The target is an archaeal 50S ribosomal protein L6; the chain used here may be only one domain of it.

Target sequence: MVFKVLKISEDTKIEITNGLVKVSGPNGSLEKKFEEKLLRPSVSDNEFKVETKMRETRRVAAAKKTLEAHVRNMIAGVHAPFEKKLQVVFAHFPVSIEIKGKELFIKNFLGEKKARQAEIVENVTVSVSGQEITVKGNDKEAVGQTASNIVRATRIKAKDIRVFQDGIYYS

Starting binder, a nanobody numbered straight along the chain: QVQLQESGGGLVQAGGSLRLSCVASGRGVSLDGWVWFRQAPGKERKFVAAINDEKILYAESVKGRFTISRDNAKNTVHLQMNSLKPEDTAVYYCHSGDYSRRRSYWGKGTQVTVSS

The two are predicted to dock like this:
Amino acid sequence: MVFKVLKISEDTKIEITNGLVKVSGPNGSLEKKFEEKLLRPSVSDNEFKVETKMRETRRVAAAKKTLEAHVRNMIAGVHAPFEKKLQVVFAHFPVSIEIKGKELFIKNFLGEKKARQAEIVENVTVSVSGQEITVKGNDKEAVGQTASNIVRATRIKAKDIRVFQDGIYYS
Amino acid sequence: QVQLQESGGGLVQAGGSLRLSCVASGRGVSLDGWVWFRQAPGKERKFVAAINDEKILYAESVKGRFTISRDNAKNTVHLQMNSLKPEDTAVYYCHSGDYSRRRSYWGKGTQVTVSS
């Protein structure tokens, strides 16, 4: 994200307090911490920008770019949710998906009696339709983490080649 | 980006044969296996056959009639379908990737219709 393209529409509000950037919009609000010792974010004339408080070493430049990217994603997320779609794949053992609170259970994977499980990050919604899993939320990072948790829950040990194709995959 | 493209589908009478192919193209990704799936209208996608360096697997419903094979030099997998039945009517999808890292790709599918 380049700070010069971060215009703030009238339905978007950015608040900066004590190391925290909060972005509010029609679809909710998000917040992220930043390093106050390194960075001075500000909002002026409906534009968000990040200035550095010290010489831009590699570390400081990375922190600046990270905050700029987070704010860009937060602005997008409070207007429309991010979405990842996953596909359930199996040869013989039909897999069923059950959601209980903040946990997703992958039942009958490879015929296993104990369900595999994955954490659903806070404020992320997961839905299942047939063999398709949809992961949705305003926080791009949270959606990605939840999708990754689900995919990795079906990891098979390196030498078990008899079922290499079974699992949950990005679509 | 890797893209998978199926070909060889079509209309055939019961008892006939078709040969499906799937070619991977794009930036070089290590593909360590191939899978064919099929999906009849209104039904869930079902496993048909799989091949990697160590094993070939078939769904029970196609054993003896279908043969999966591959050409690593051409990044291509094939599905020879013999003694076709109306029940084999479906969209056939190719699936491949780096399965050990749970990175995979889907083809767009090719229609197979078997008439009686």

Nothing here was tested at the bench: the structures and the effects on binding are all model predictions.

**Step 1: L57D/S96D/S104A**

This step makes three substitutions. L57 sits in CDR2 and only grazes R162 and Q165 of the target. S96 and S104 are both in CDR3: S96 has no lasting contact with the target, while S104 rests against Y169.

The L57D/S96D/S104A variant is predicted to behave as an improved binder, so it becomes the parent sequence.

In the new model, D57 hydrogen-bonds to H92 and packs against it. A104 still sits on Y169 and now pairs backbone to backbone with Y170. D96 touches nothing. There is a cost, since the binder's R102 loses its hydrogen bonds to the backbone of T154, F164 and D166. A likely reason for the gain is that an acidic side chain suits H92 better than a greasy leucine does, but the three changes arrive together and can't be ranked.

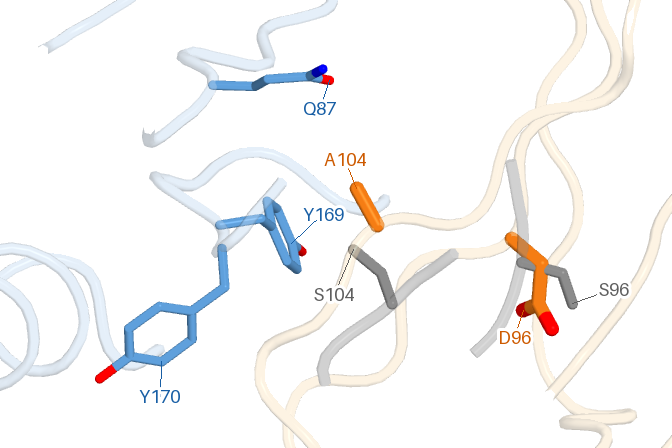
S104A and S96D in close-up, with old side chains gray, new ones orange and target residues Q87, Y169 and Y170 in blue. Each close-up shows one of several predicted models, with close polar atoms joined by dashes; some don't hold up in repeat predictions, and the text doesn't count them.

**Step 2: R103I/A104D**

Both substitutions are in CDR3. R103 brushes Y169, Y170 and S171 at the edge of the target. A104 is the residue gained in step 1, packed on Y169 and backbone-paired with Y170.

Logged R103I/A104D. Predicted affinity for the target: much worse. The parent sequence stays as it was.

The model can't place this variant reliably, so there are no new contacts to read. A plausible reason is that D104 puts a charge where a small nonpolar side chain was resting on an aromatic ring. R103I is also present, so the blame isn't settled.

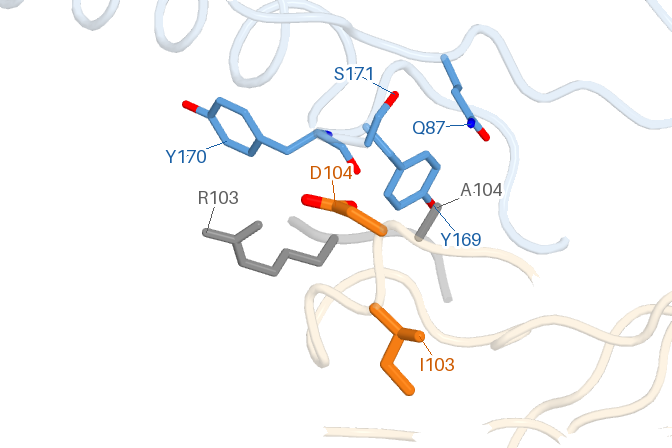
A104D and R103I laid onto the parent's pose, near target residues Q87, Y169, Y170 and S171.

**Step 3: A50L/N52R/D98S**

A50 and N52 are CDR2 residues, and both pack on F164 of the target. D98, in CDR3, makes only slight contact with Y169.

For the A50L/N52R/D98S variant, the predicted binding affinity drops sharply, and the parent sequence is kept.

No trustworthy pose comes back. Leucine is bulkier than alanine and arginine much bulkier than asparagine, so crowding against F164 is a reasonable guess. The step doesn't show which of the three matters most.

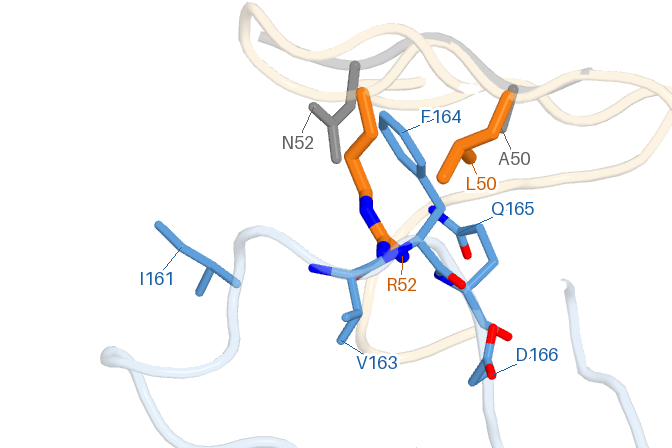
N52R and A50L laid onto the parent's pose, near target residues I161, V163, F164, Q165 and D166.

**Step 4: Y99N/R102G**

Two large CDR3 side chains are cut down here. Y99 packs on Q165 and Y169, and hydrogen-bonds to the backbone of Q165 and D166. R102 packs on V151, R152 and Y170, which places its positive charge close to that of R152. Its own backbone pairs with Y170.

If Y99N/R102G is introduced into the binder, the model expects binding to the target to improve. Both substitutions are carried forward.

N99 now hydrogen-bonds to the backbone of T154, I156 and D166, and packs on R155 and I156. G102 keeps the backbone pairing with Y170, and the backbone of S100 gains a hydrogen bond to R155. A104 loses its own backbone pairing with Y170. Removing the like charge beside R152 may help, as may the new asparagine contacts; the pair was not split.

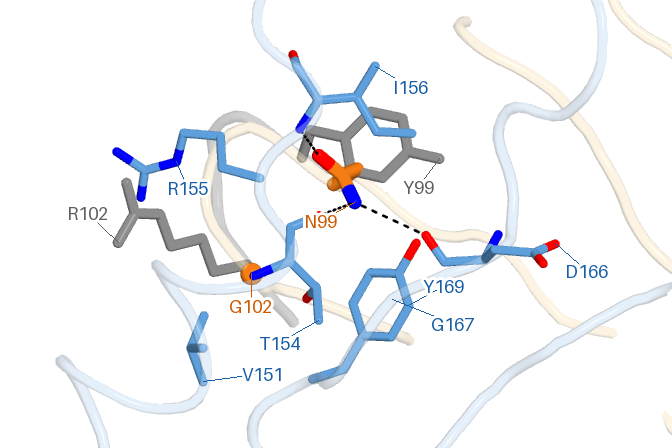
Y99N and R102G in close-up, with target residues V151, T154, R155, I156, D166, G167 and Y169.

**Step 5: A50T/G102W/A104L**

These are three small residues, each replaced by something larger. A50 in CDR2 lightly touches Q165. In CDR3, G102 pairs with Y170 through its backbone and A104 packs on Y169.

With A50T/G102W/A104L, the binder appears, by prediction, to hold the target far less tightly. The parent sequence doesn't change.

The modelled complex is too uncertain to give contacts. All three positions gain bulk at once, so a loss of close fit is the simplest inference, though it can't be pinned on one of them.

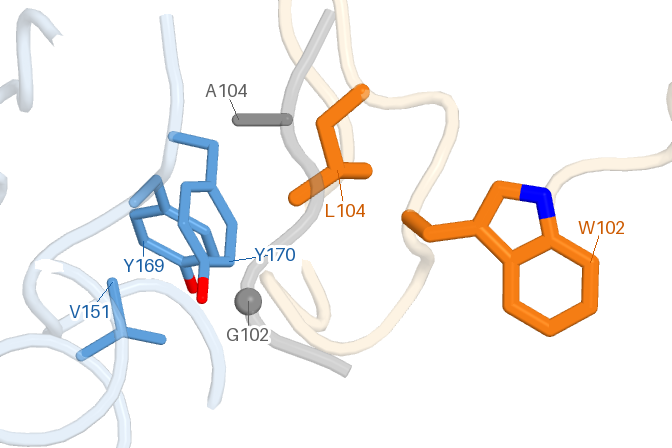
G102W and A104L laid onto the parent's pose, near target residues V151, Y169 and Y170.

**Step 6: K55R/D57I/R103I**

K55, in CDR2, hydrogen-bonds to the backbone of I161 and R162 and packs on R162. Its neighbor D57 holds the hydrogen bond to H92. R103, in CDR3, skims Y169.

The K55R/D57I/R103I variant is predicted to behave as a badly compromised binder and is not kept.

The model offers no pose worth interpreting. Isoleucine can't replace the side-chain hydrogen bond that D57 makes to H92, which is one likely contributor. K55R keeps the positive charge, so its share is harder to guess.

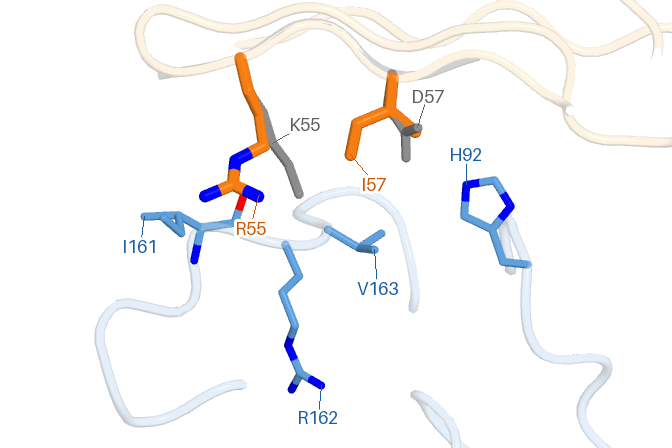
K55R and D57I laid onto the parent's pose, near target residues H92, I161, R162 and V163.

**Step 7: D98Y/R101Y**

Two charged CDR3 residues become tyrosines. Neither does much in the parent sequence: D98 has marginal contact with Y169, and R101 has marginal contact with Y170.

Logged D98Y/R101Y. Predicted affinity for the target: much worse. The parent sequence stands.

Again there is no dependable placement. The old contacts were so slight that losing them hardly explains a drop this large. Two added aromatic rings might disturb the loop, but the contacts don't show that.

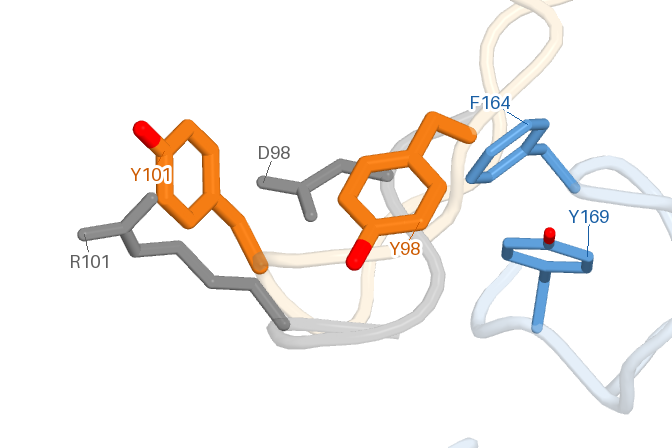
D98Y and R101Y laid onto the parent's pose, near target residues F164 and Y169.

**Step 8: K55L/D57L/G102H**

This step revisits two CDR2 positions and one in CDR3. K55 bonds to the backbone of I161 and R162 and packs on R162, D57 bonds to H92, and G102 pairs with Y170 through its backbone.

For the K55L/D57L/G102H variant, the predicted binding affinity falls steeply. None of it is carried forward.

The pose is unreliable, so there are no new contacts to compare. Leucine has no polar group in its side chain, so the hydrogen bonds from K55 and D57 can't be remade by the new residues. G102H may add to the damage.

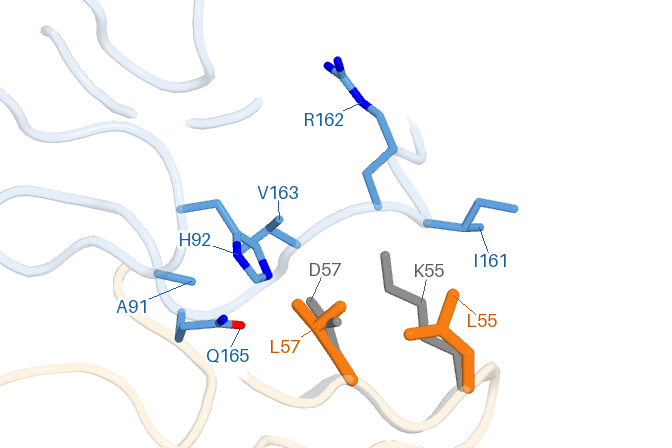
K55L and D57L laid onto the parent's pose, near target residues A91, H92, I161, R162, V163 and Q165.

**Step 9: V35L/R101Y**

V35 is a CDR1 residue that packs on Q165 of the target. R101, in CDR3, has a faint contact with Y170.

If V35L/R101Y is introduced into the binder, binding to the target is predicted to weaken, so the parent sequence remains.

This time the pose can be read. L35 has only a glancing contact with Q165, and Y101 touches Y170 as lightly as the arginine did. K55 no longer packs on R162, and S100 loses its backbone hydrogen bond to R155, while the backbone of G97 gains one to Q165. The extra length of leucine may fit poorly at position 35, though R101Y could also contribute.

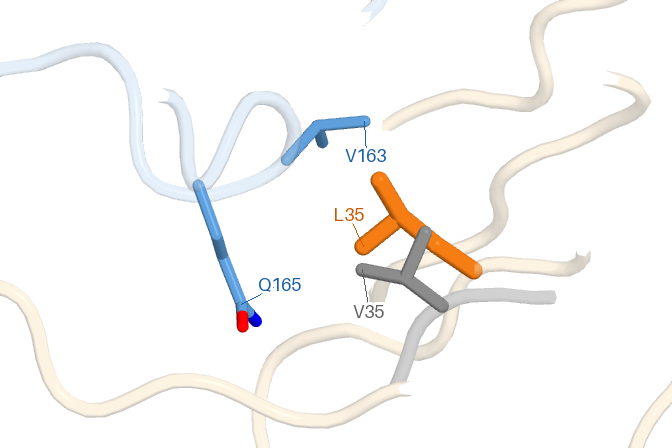
V35L in close-up, with target residues V163 and Q165.

**Step 10: D57G/Y58M**

These are neighbors in CDR2, and both are near H92. D57 hydrogen-bonds to it, while Y58 has only a weak contact.

With D57G/Y58M, the binder appears, by prediction, to bind the target much less tightly. The parent sequence is unchanged.

The model doesn't settle on a pose. Glycine has no side chain with which to reach H92, so losing that hydrogen bond is a fair inference. Y58M also removes an aromatic ring, and the two effects aren't separated.

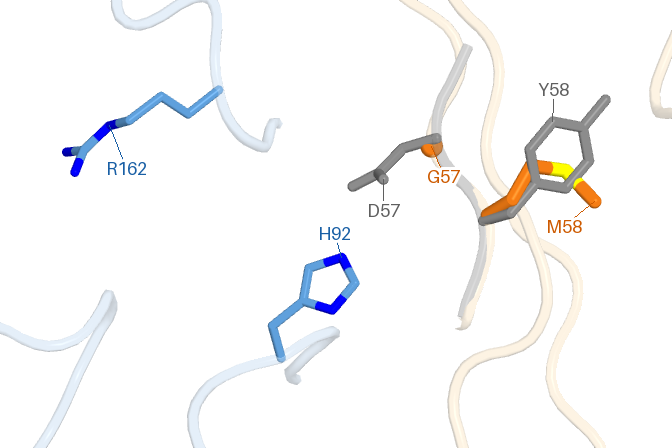
D57G and Y58M laid onto the parent's pose, near target residues H92 and R162.

**Step 11: D98M/R103M**

Two charged CDR3 residues are swapped for methionine. Both D98 and R103 touch Y169 only lightly.

The D98M/R103M variant is predicted to behave as a compromised binder, and it is set aside.

M98 still grazes Y169, and M103 grazes both Y169 and Y170, so the direct contacts hardly change. The visible losses are elsewhere: K55 stops packing on R162, and the S100 backbone drops its hydrogen bond to R155. Those same two contacts go missing in step 9, which is also predicted to be weaker. Why these substitutions would cause that isn't clear from the contacts.

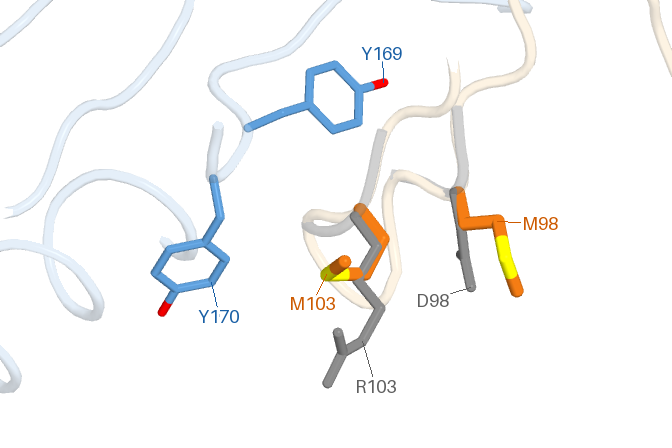
R103M and D98M in close-up, with target residues Y169 and Y170.

**Step 12: Y58V/N99I/S100G**

Y58, in CDR2, is loosely in touch with H92. In CDR3, N99 bonds to the backbone of T154, I156 and D166 and packs on R155 and I156. Beside it, S100 uses its backbone to bond to R155.

Logged Y58V/N99I/S100G. Predicted affinity for the target: much worse. The parent sequence is retained.

I99 packs only on Q165, and V58 and G100 have no lasting contact. V35 loses Q165, K55 loses its bond to the backbone of R162, and N52 trades F164 for V163. E44 picks up G130. The most likely reason is that isoleucine can't make the side-chain hydrogen bonds that N99 makes, though the other two substitutions may share in the loss.

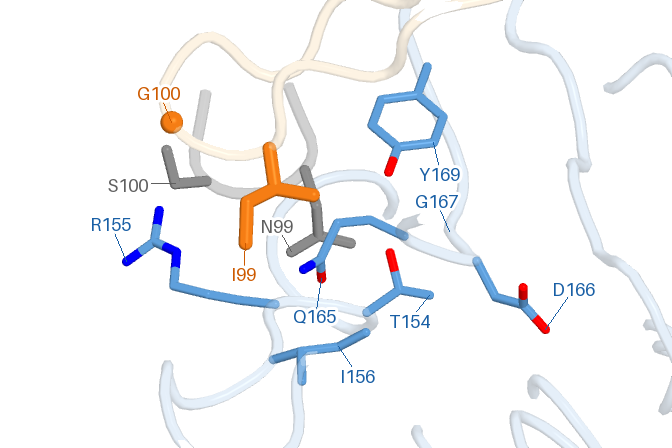
N99I and S100G in close-up, with target residues T154, R155, I156, Q165, D166, G167 and Y169.

**Step 13: Y58F/R103W**

Y58 has its light contact with H92, and R103 has its light contact with Y169.

For the Y58F/R103W variant, the predicted binding affinity holds steady. With no clear gain, the parent sequence stays in place.

F58 touches H92 much as the tyrosine did, and W103 now packs on Y170. Phenylalanine keeps the aromatic ring and loses only the hydroxyl, which suggests the hydroxyl matters little here. The new tryptophan contact brings no visible benefit overall.

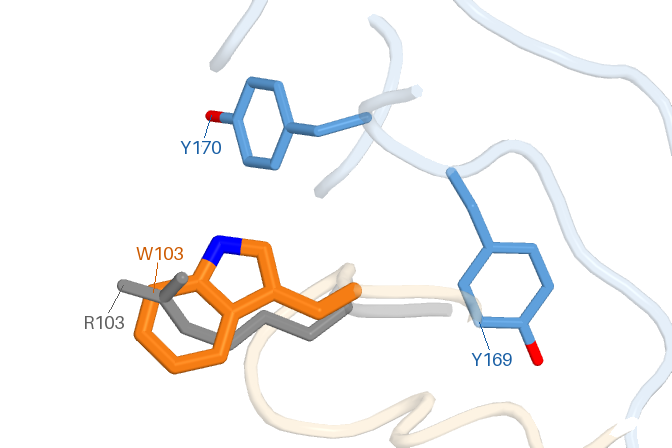
R103W in close-up, with target residues Y169 and Y170.

**Step 14: N99Q/R103L**

N99 is the CDR3 residue bonded to the backbone of T154, I156 and D166 and packed on R155 and I156. R103 again only grazes Y169.

If N99Q/R103L is introduced into the binder, binding to the target is predicted to stay about the same. The parent sequence is kept.

Q99 holds on to the backbone of I156 and D166, loses T154, and packs on I156 and Q165. L103 grazes Y169 as before. H95 gains V89, while V35 loses Q165, R45 loses a backbone hydrogen bond to Q131, and K55 loses the backbone of R162. Glutamine has the same amide group as asparagine, which probably explains why much of this contact survives.

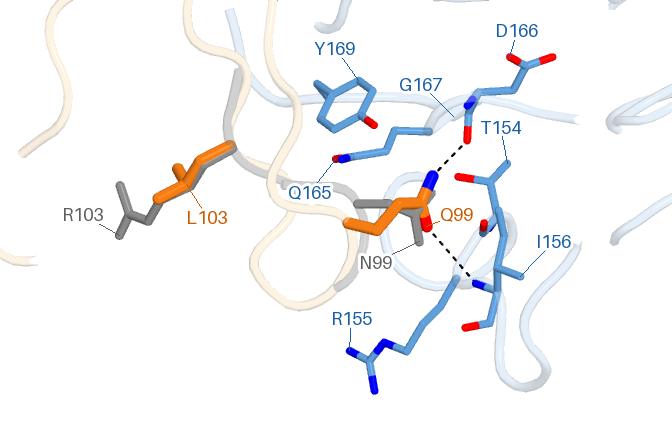
N99Q and R103L in close-up, with target residues T154, R155, I156, Q165, D166, G167 and Y169.

**Step 15: N99D/R101L**

N99 has the same backbone bonds to T154, I156 and D166, and R101 has its faint contact with Y170.

With N99D/R101L, the binder appears, by prediction, to bind the target far less tightly. The parent sequence doesn't move.

No credible pose is returned. Aspartate is almost the same size as asparagine but swaps a neutral amide for a negative charge, so chemistry rather than bulk is the likelier problem at 99. R101L clouds that reading.

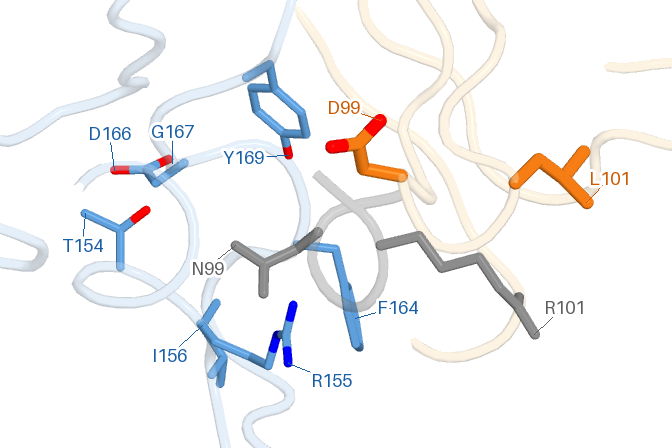
N99D and R101L laid onto the parent's pose, near target residues T154, R155, I156, F164, D166, G167 and Y169.

**Step 16: G97A/R103I**

Both CDR3 residues, G97 and R103, lie near Y169 and touch it only slightly.

The G97A/R103I variant is predicted to behave as an improved binder and becomes the parent sequence.

A97 now packs on Y169, while I103 still just grazes it. Around them, N52 and D57 both pack on I161, and N99 adds a hydrogen bond to Y169. K55 gives up its contacts with R162. Alanine's extra methyl group probably helps fill the space beside the tyrosine, although R103I can't be ruled out as a contributor.

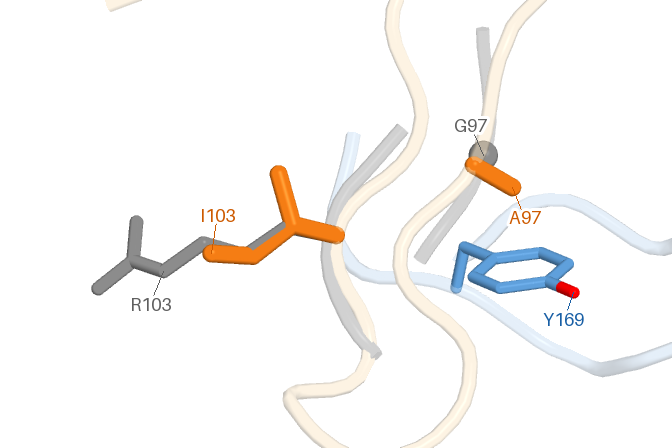
G97A and R103I in close-up, with target residue Y169.

**Step 17: D57N/H95V**

D57 now does two jobs in CDR2, hydrogen-bonding to H92 and packing on I161. H95, in CDR3, lightly touches V89 and Q165.

Logged D57N/H95V. Predicted affinity for the target: much worse. The parent sequence stays.

Neither N57 nor V95 keeps a lasting contact. V35 loses Q165, N52 loses I161, and W106 loses its hydrogen bond to Q87. R45 gains one to Q87, and A104 regains its backbone pairing with Y170. Asparagine is close to aspartate in size but has no charge, so the negative charge may be what matters at 57. H95V leaves some doubt.

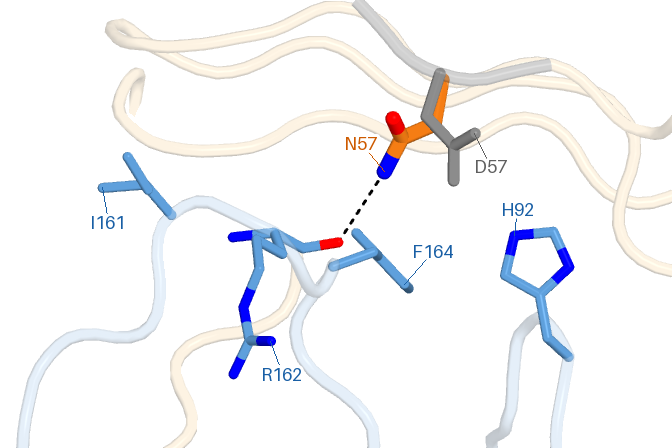
D57N in close-up, with target residues H92, I161, R162 and F164.

**Step 18: I56W/D57P/N99V**

I56, in CDR2, just reaches I161. D57 bonds to H92 and packs on I161. N99 bonds to the backbone of T154, I156 and D166, packs on R155 and I156, and also bonds to Y169.

For the I56W/D57P/N99V variant, the predicted binding affinity falls sharply, and the parent sequence is kept.

The model gives no usable pose. Neither proline nor valine has a side chain that can hydrogen-bond, so two polar anchors are probably lost together. The effect of I56W can't be isolated.

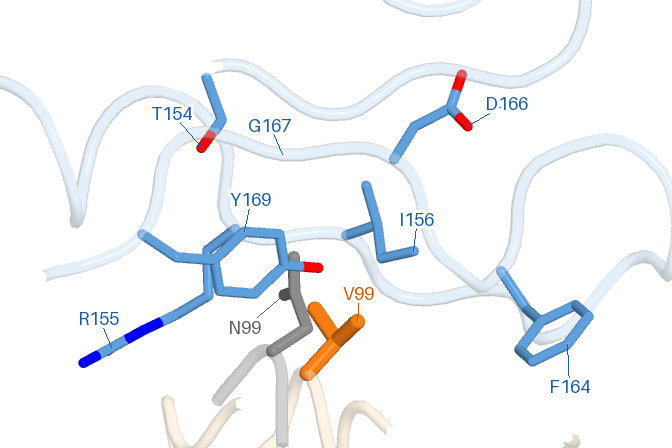
N99V laid onto the parent's pose, near target residues T154, R155, I156, F164, D166, G167 and Y169.

**Where it ends up**

The best design is the step 16 variant, which combines the substitutions from steps 1, 4 and 16. It is predicted to bind far better than the starting binder, with moderate confidence in the modelled interface.

Final binder: QVQLQESGGGLVQAGGSLRLSCVASGRGVSLDGWVWFRQAPGKERKFVAAINDEKIDYAESVKGRFTISRDNAKNTVHLQMNSLKPEDTAVYYCHDADNSRGIAYWGKGTQVTVSS

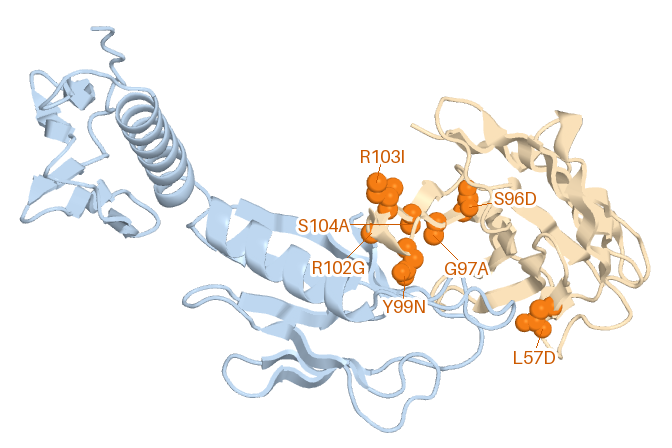
The whole final complex, with the target pale blue, the binder pale orange, and the side chains that differ from the start shown as orange spheres.

**What this target wants from a binder**

The predictions favor an aspartate at 57, facing H92. Isoleucine, leucine, glycine, asparagine and proline all come out much weaker there, though always alongside other substitutions. At 99 they favor a neutral amide that can reach the backbone around T154, I156 and D166. Asparagine is the choice here and glutamine looks comparable, while isoleucine, valine and aspartate go with large predicted losses.

Near Y169 and Y170, small residues do best: alanine at 97 and 104, and glycine at 102. Aspartate or leucine at 104, and tryptophan or histidine at 102, all appear in much weaker variants. Alanine at 50 and asparagine at 52 also look worth keeping, since the larger replacements tried there fare badly in company. Valine at 35 and lysine at 55 are sensible to leave alone, on thinner evidence.

Position 103 is more forgiving. Tryptophan and leucine appear in variants that hold level, and isoleucine is in the final design. Position 58 seems to accept phenylalanine, whereas the variants with methionine or valine there are much weaker. Replacing D98 or R101 never helps, even though both barely meet the target, and the contacts don't explain why.

The framework also carries part of the modelled interface: F37 on V89, F47 on A91 and H92, and R45 on the backbone of V88. None of these was varied, so their importance is assumed, not tested. The main things to avoid are bulk or charge against the two tyrosines, and greasy side chains where 57 and 99 make their hydrogen bonds.